# Mutating a minibinder against an MmcQ/YjbR family protein

The starting design is a helical minibinder of 77 residues, set against an MmcQ/YjbR family DNA-binding protein from Micrococcales.

Target: MNGHEVQEFGIRLANLLPAVTQTNPFGPETEVFRVADRVFMLTSEIGMGEVVSLKCEPEYGLALRQEHESIIPGYHLNKRHWISIAGGASITEELLRDLVINSYELVIEKLPKKQRPLRAVIDETYATLPAEFGTPGFL

Starting design: GPSEKAKKIFLKYAKEAAKKFGVNIKDEEELEEFIELFMSFASYKDELKEALKGFTKKEAVEILKEAVENDEDFSLQ

A model of the two together, with the target as the first chain:
């Protein structure tokens, strides 16, 4: 996927997820995506071009950065807990889908229980995603 | 350190951005992450871009934190 495709796919998917809001606190070129009141995704433009930044488990994020040239430590974010994904030949829609959902799930886990979207609603959303997003891979 | 004029410009835009971002100002780690993003990506106005040249991340964190703690209008939540 090129950088534009990475951002468009991430934006479309994030906006289908329960309790997601989109704001541009830093100007029109940067979008911030929150589940309830907590950020799980950003879109921005950096020296490598258009990117999507996501939360990730530290060990998984390290492995991703070793495997993919266009995945870097979170740009101006906590380098242990965030990754930034630019366009690259190894970036597939399946991988990007799984990473967006992983970030969303990580943030939900940290929310107070009353602020969490209902698990049944989330699971129904995953089951009814448009075909272009496929079925999320869970391990 | 940053001039008083630069601090005013910074605080105007940073306070507005912090509300839209949804940062917990009482959480030091969240505040530092917000400031890093703000200083890197906030480019609405040339006046903000020029003002930010005089700041370090540490100075920006301290200035925003102090302004929120001392601003009676911001203590309403």
């Amino acid at each position: 996927m090129n950088g534009h495709e990475v951002q468009e796919f991430g934006i479309r998917l994030a906006n289908l997820l329960p309790a997601v809001t989109q704001t541009n606190p830093f100007g029109p070129e940067t979008e911030v995506f929150r589940v309830a009141d907590r950020v799980f995704m950003l879109t921005s433009e950096i020296g490598m071009g258009e990117v999507v930044s996501l939360k990730c488990e530290p060990e998984y994020g390290l492995a991703l950065r070793q495997e993919h040239e266009s995945i870097i430590p979170g740009y101006h974010l906590n380098k242990r807990h965030w990754i930034s994904i630019a366009g690259g030949a190894s970036i597939t829609e399946e991988l990007l889908r799984d990473l967006v959902i992983n970030s969303y799930e990580l943030v939900i886990e940290k929310l107070p229980k009353k602020q969490r979207p209902l698990r049944a609603v989330i699971d129904e959303t995953y089951a009814t995603l448009p075909a272009e997003f496929g079925t999320p891979g869970f391990l | 350190g940053p001039s008083e004029k630069a601090k005013k410009i910074f605080l105007k835009y940073a306070k507005e951005a912090a509300k839209k971002f949804g940062v917990n100002i009482k959480d030091e780690e969240e505040l530092e992450e917000f400031i890093e993003l703000f200083m890197s990506f906030a480019s609405y106005k040339d006046e903000l871009k020029e003002a930010l040249k005089g700041f370090t991340k540490k100075e920006a964190v301290e200035i925003l934190k102090e302004a929120v703690e001392n601003d009676e209008d911001f203590s309403l939540q």

Every structure and binding outcome here is computed, and none is measured in an experiment.

The binder's first helix lays Ala17 and Phe21 against a target loop carrying Pro25 and Phe26. Its second helix brings Phe34, Leu37, Phe38 and Phe41 to the same Phe26, while its Glu33, Glu36 and Ser40 make hydrogen bonds around target His76, Asn78 and Trp82.

Each trial mutates the best binder so far, called the parent, and is compared with it.

## Trial 1: p.Phe34Trp

Binder Phe34, in helix 2, rests against target Phe26. With tryptophan there, the design is predicted to bind far more weakly. No reliable pose emerges, perhaps because the larger ring does not fit.

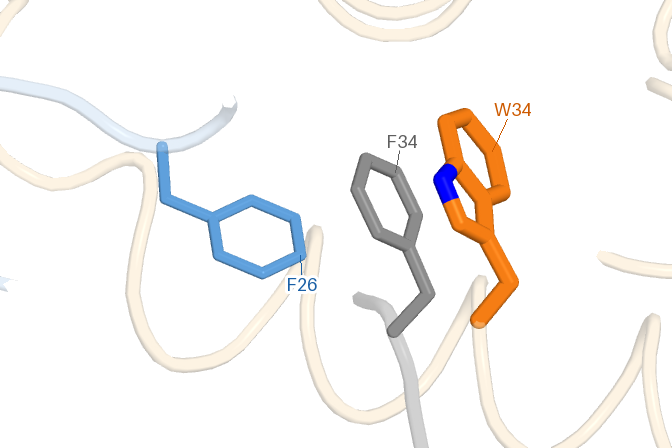
The p.Phe34Trp site beside target Phe26, with the old side chain gray, the new one orange and the target blue. Here and below, any dashes link polar atoms that lie close in one sampled model; the text goes by what most predictions agree on, which may be fewer bonds.

## Trial 2: p.Tyr44Phe

Binder Tyr44, in a loop, touches target Pro25, Phe26 and Gly27 and hydrogen-bonds to that stretch of backbone. Removing its hydroxyl leaves predicted affinity about the same, and the parent stays. Phenylalanine loses the hydrogen bonds but still meets Phe26 and Gly27, suggesting those bonds add little.

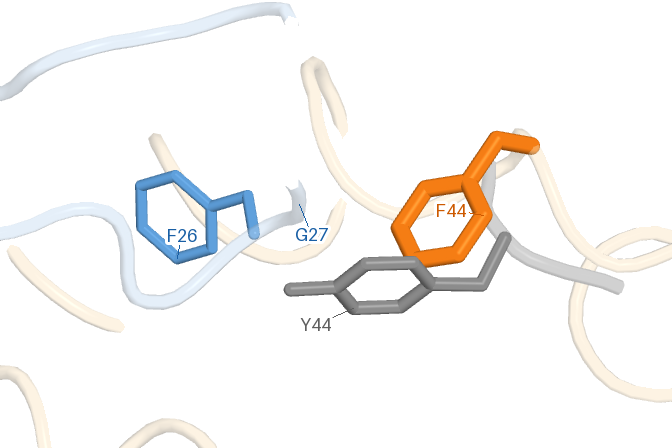
The p.Tyr44Phe site with target Phe26 and Gly27, the old binder overlaid on the new pose.

## Trial 3: p.Tyr44Trp

The same tyrosine, lying along the target loop, becomes tryptophan. Predicted binding hardly changes, so tyrosine remains. The new ring touches target Phe26, Gly27 and Pro28, and this position seems to accept various aromatics.

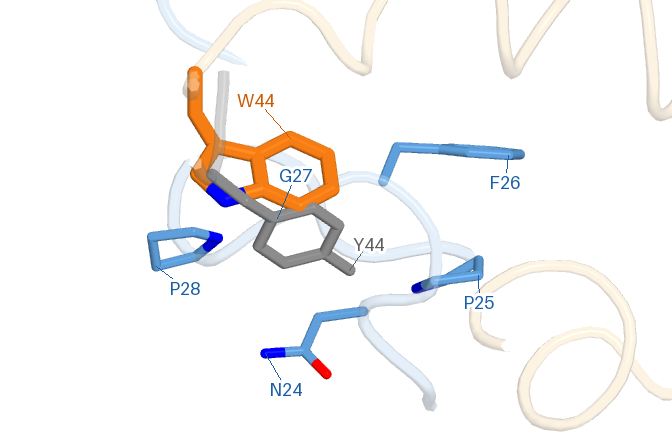
The p.Tyr44Trp site with target Asn24 through Pro28.

## Trial 4: p.Phe38Gln

Binder Phe38, another helix 2 neighbor of target Phe26, becomes polar glutamine. The variant is predicted to bind about as well and is not kept. Glutamine preserves the contact, so a ring appears unnecessary here.

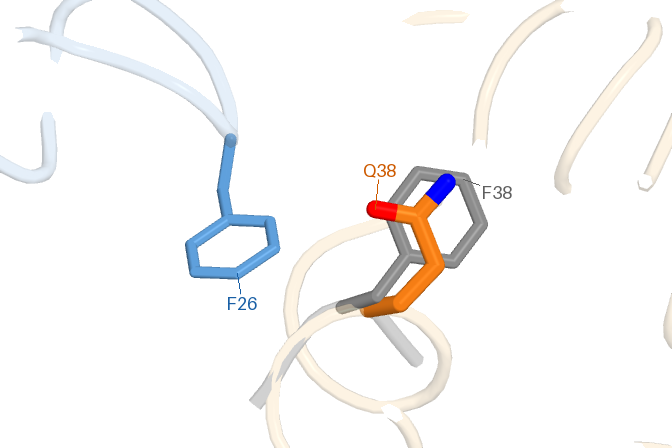
The p.Phe38Gln site with target Phe26.

## Trial 5: p.Val23Leu, p.Ile25Tyr and p.Glu33Met

Binder loop residues Val23 and Ile25 have no lasting target contact. Its Glu33 touches target Leu77 and hydrogen-bonds to Trp82 and the Asn78 backbone. Predicted affinity rises with the three mutations, making this the parent.

Met33 nestles against target Val39, Leu77 and Trp82, while the mutated loop residues still lack steady partners. Binder Glu30 also gains a salt bridge to target Arg34. Flexible, nonpolar methionine may suit that greasy patch, but its share cannot be separated.

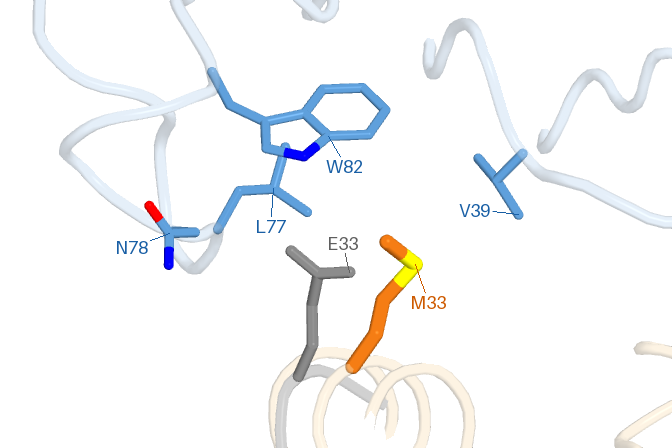
The p.Glu33Met site with target Val39, Leu77, Asn78 and Trp82.

## Trial 6: p.Met33Tyr

Tyrosine replaces the methionine lying against target Val39, Leu77 and Trp82. Predicted affinity falls steeply. The binder cannot be placed with confidence, possibly because a rigid ring cannot adapt as methionine does.

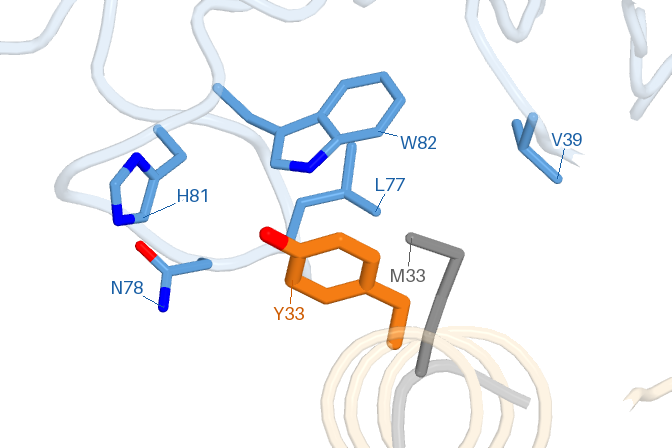
The p.Met33Tyr site with target Val39, Leu77, Asn78, His81 and Trp82.

## Trial 7: p.Ser40Ala

Binder Ser40 touches and hydrogen-bonds to target His76. The alanine variant is predicted to bind more tightly and becomes the parent. It keeps the contact without the bond. Alanine favors helices and has no hydroxyl to strip of water, which may outweigh the loss.

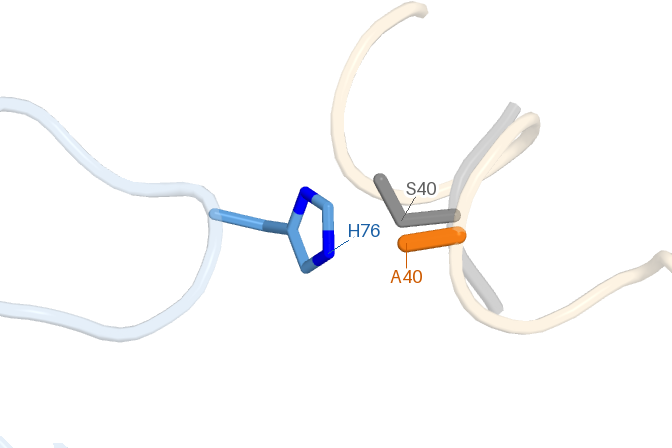
The p.Ser40Ala site with target His76.

## Trial 8: p.Glu30Val, p.Met33Glu, p.Lys49Arg and p.Glu62Lys

Binder Glu30 pairs with target Arg34, and binder Met33 occupies its nonpolar patch. Lys49 and Glu62, in binder helices 3 and 4, have no steady target partners. The combination is predicted to bind better, and all four mutations carry forward.

Val30 touches target Asp37, while binder positions 49 and 62 remain uninvolved. The restored Glu33 finds different partners than before, forming salt bridges with target Arg38 and Lys55 and a hydrogen bond to the Val39 backbone. Binder Asn24 and Glu29 also engage target Asp37 and Arg38, respectively. Better charge matching is plausible, though no mutation is tested alone.

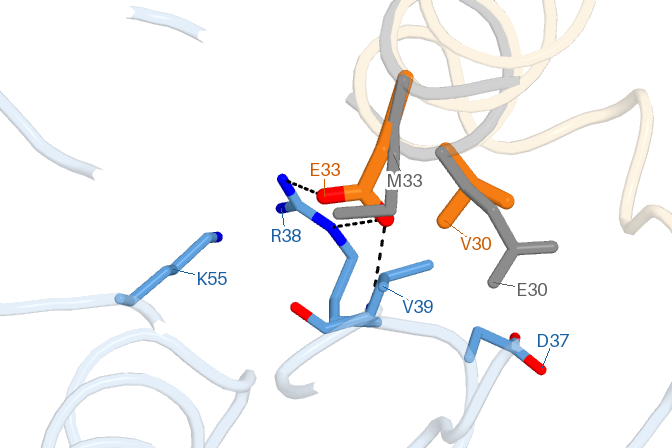
The p.Met33Glu and p.Glu30Val sites with target Asp37, Arg38, Val39 and Lys55, the old binder overlaid on the new pose.

## Trial 9: p.Phe21Ile, p.Glu29Asn and p.Ala40Leu

Binder Phe21 touches target Pro25, Arg34 and Val39, its Glu29 pairs with target Arg38, and its Ala40 meets target His76. This variant is predicted to bind far worse.

Ile21 trades target Val39 for Thr23, Asn29 only grazes target Arg38, and Leu40 still meets target His76. Binder Phe41 also loses target Tyr75. The missing salt bridge and altered packing could both contribute.

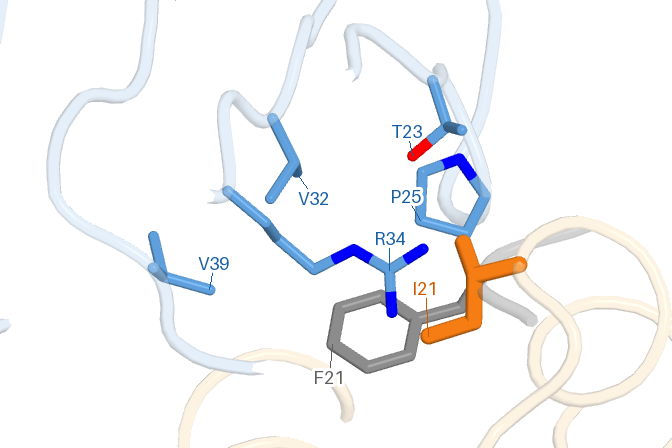
The p.Phe21Ile site with target Thr23, Pro25, Val32, Arg34 and Val39.

## Trial 10: p.Glu33Ile

Binder Glu33 links to target Arg38, Lys55 and the Val39 backbone. With isoleucine, predicted affinity falls sharply. The new residue merely brushes target Trp82, the binder moves, and helix 1 loses contacts with target Pro25 and Phe26. The glutamate's polar network probably anchors this parent.

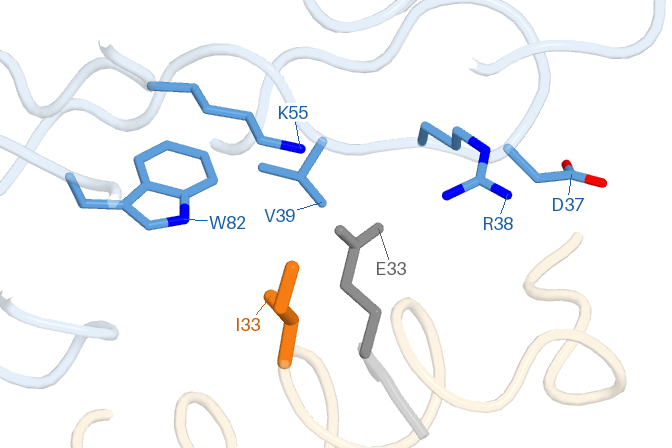
The p.Glu33Ile site with target Asp37, Arg38, Val39, Lys55 and Trp82.

## Trial 11: p.Leu37Phe

Binder Leu37 sits against target Phe26 and Val39. Phenylalanine here is predicted to make the design bind much more weakly. The ring keeps both partners and adds target Leu42, Leu77 and Trp82, so its contacts do not explain the result. Crowding is one possibility, as is binder Asp27 nearing the like-charged target Asp37.

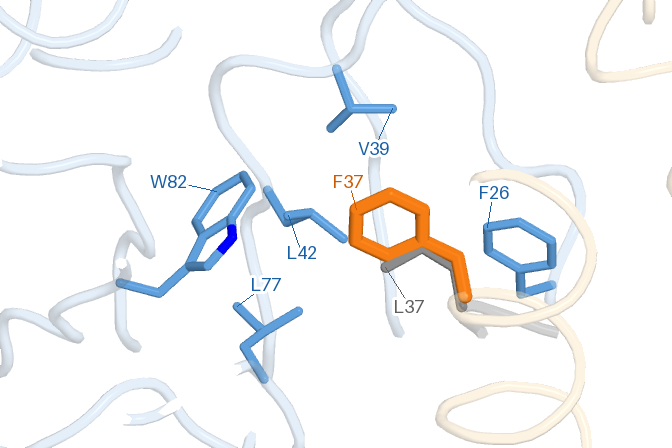
The p.Leu37Phe site with target Phe26, Val39, Leu42, Leu77 and Trp82.

## Trial 12: p.Phe34Leu

Leucine replaces the binder's Phe34 ring beside target Phe26. The design is predicted to bind far worse and has no dependable pose. Since tryptophan also fares badly, the site seems to need phenylalanine's particular size and shape.

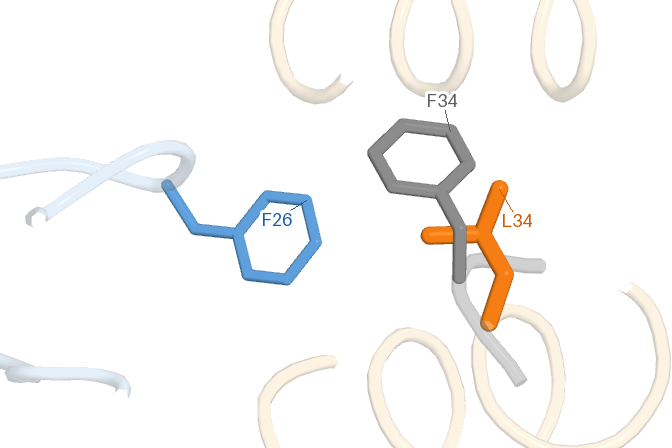
The p.Phe34Leu site with target Phe26.

## Trial 13: p.Phe21Tyr

Binder Phe21 contacts target Pro25, Arg34 and Val39, with a backbone hydrogen bond to Arg34. Predicted affinity rises when it gains a hydroxyl, and the mutation joins the parent.

Tyr21 exchanges target Val39 for Val32 and keeps the rest. No new hydrogen bond appears, so the gain may come from a better-seated ring.

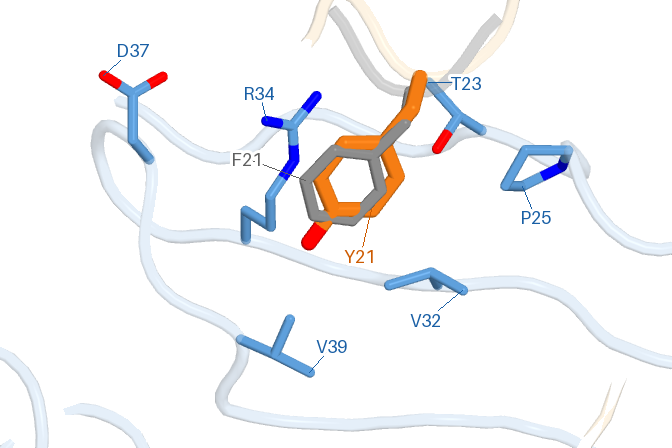
The p.Phe21Tyr site with target residues including Pro25, Val32, Arg34 and Val39.

## Trial 14: p.Val30Arg, p.Ala40His and p.Tyr44Ile

Binder Val30, Ala40 and Tyr44 touch target Asp37, His76 and Phe26, respectively. Mutating them together brings a large fall in predicted affinity.

In a shifted pose, His40 hydrogen-bonds to target Ser44 and the Tyr75 backbone, and Ile44 meets target Tyr75. However, Arg30 lands near the positive target Arg34 and Arg38, and binder Glu33 loses its bridge to Arg38. Repulsion and displacement may outweigh the new bonds.

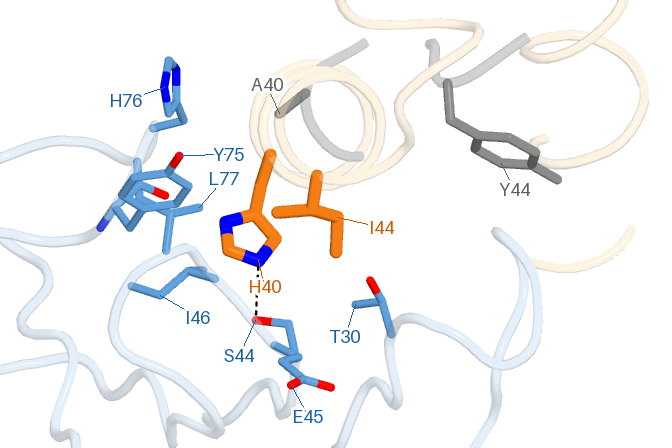
The p.Ala40His and p.Tyr44Ile sites with target residues including Ser44, Tyr75, His76 and Leu77.

## Trial 15: p.Phe41Leu

Binder Phe41 spans target Phe26, Thr30, Leu42, Tyr75, His76 and Leu77. The leucine variant is predicted to bind more weakly. Only Phe26 and His76 stay in reach, suggesting that the ring fills the space between the target's loops more completely.

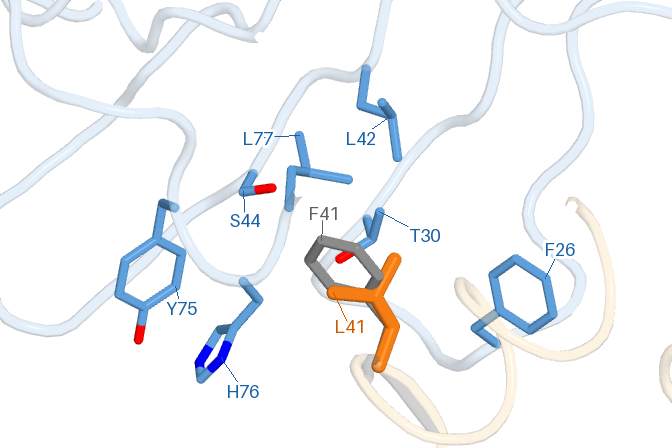
The p.Phe41Leu site with target residues including Phe26, Thr30, Leu42 and Tyr75 through Leu77.

## Trial 16: p.Ala17Tyr

Binder Ala17 puts a small side chain against target Pro25 and Phe26. Predicted affinity falls with tyrosine. Both contacts persist, but target Arg38 now pairs with binder Asp27 and loses its bridge to binder Glu33. The added bulk may disturb the interface at a distance.

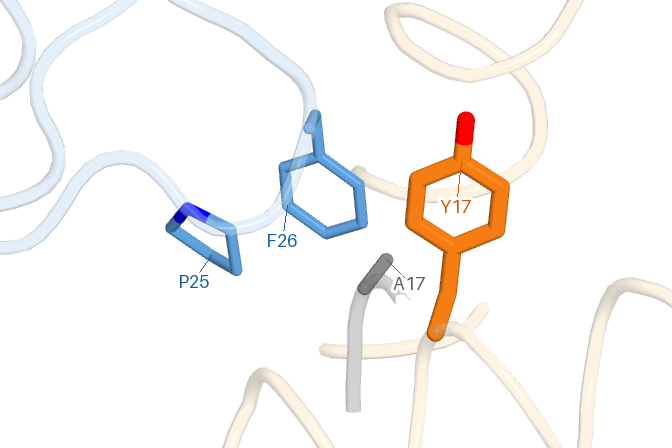
The p.Ala17Tyr site with target Pro25 and Phe26.

## Trial 17: p.Leu37Tyr

Binder Leu37, still beside target Phe26 and Val39, becomes tyrosine. The result is predicted to bind much worse, although the ring retains those partners and adds target Leu77. Together with the phenylalanine result, this suggests a space poorly shaped for aromatic rings.

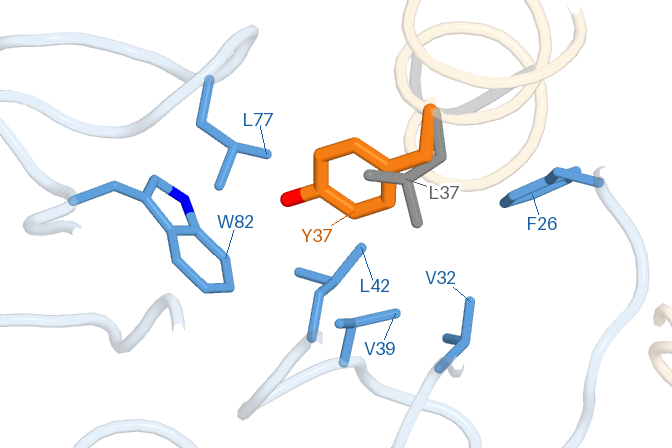
The p.Leu37Tyr site with target residues including Phe26, Val39 and Leu77.

## Trial 18: p.Glu33Lys, p.Phe34Met and p.Phe41Val

Binder Glu33 pairs with target Arg38 and Lys55, while its Phe34 and Phe41 both meet target Phe26. Predicted affinity falls a long way, leaving no trustworthy pose. Reversing the charge or removing either ring could be responsible.

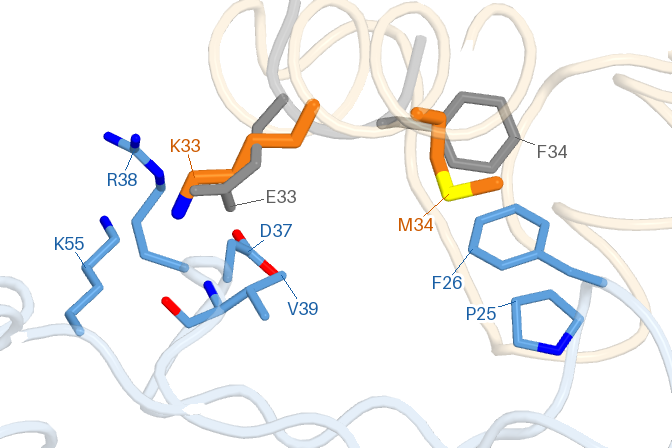
The p.Glu33Lys and p.Phe34Met sites near target Phe26, Arg38 and Lys55, the variant overlaid on the parent's pose.

## Trial 19: p.Tyr21Phe, p.Leu23Val and p.Val30Glu

Three binder positions revert to their starting residues. Tyr21 touches target Pro25, Val32 and Arg34, Leu23 has no steady partner, and Val30 meets target Asp37. The variant is predicted to bind far more weakly.

The binder repositions, with Phe21 leaving target Arg34 and Glu30 scarcely reaching target Arg38. Binder Asn24 loses its hydrogen bond, and its Glu29 and Glu33 lose their bridges to Arg38. The replaced residues, as a group, appear to support that network.

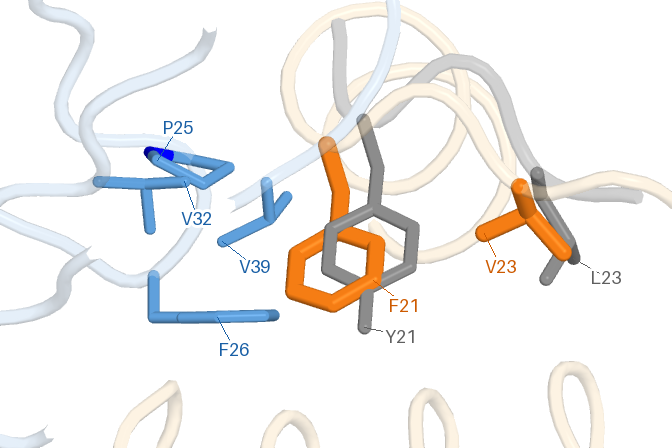
The p.Tyr21Phe and p.Leu23Val sites with target Pro25, Phe26, Val32 and Val39, the old binder overlaid on the new pose.

## The resulting design

The best design comes from trial 13: GPSEKAKKIFLKYAKEAAKKYGLNYKDEEVLEEFIELFMAFASYKDELREALKGFTKKEAVKILKEAVENDEDFSLQ

It carries p.Phe21Tyr, p.Val23Leu, p.Ile25Tyr, p.Glu30Val, p.Ser40Ala, p.Lys49Arg and p.Glu62Lys, with glutamate back at position 33. It is predicted to bind far more tightly than the start, through a confidently modelled interface.

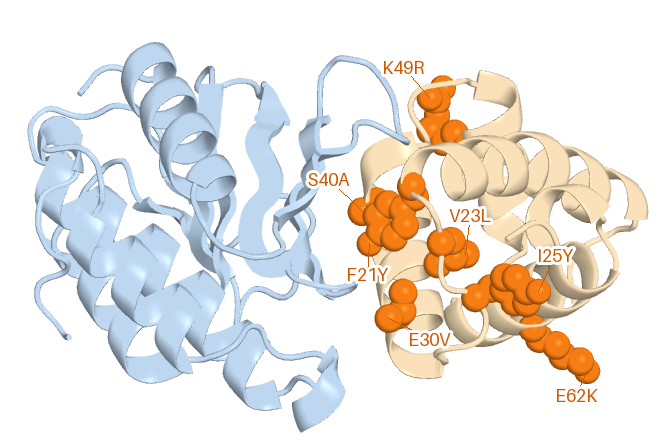
The final complex, with the target pale blue, the binder pale orange and side chains that differ from the start as orange spheres.

## What this target wants from a binder

The predictions favor a close nonpolar fit around target Pro25 and Phe26. On the binder, that means small alanine at 17, tyrosine at 21, leucine at 37 and phenylalanine at both 34 and 41. Alanine is preferred to serine at 40, opposite target His76. Binder positions 38 and 44 look more forgiving, at least in the starting design.

They also favor negative charge facing target Arg38 and Lys55. Binder Glu33 is central, accompanied by Glu29 and an uncharged Val30.

The changes to avoid are aromatic rings at binder position 37, bulk at 17, a resized side chain at 34 and a smaller one at 41. Positive charge at 30 or 33 also looks unfavorable, though it appears only alongside other mutations. Extra contacts alone do not ensure higher predicted affinity, which seems to depend more on matching shape and charge.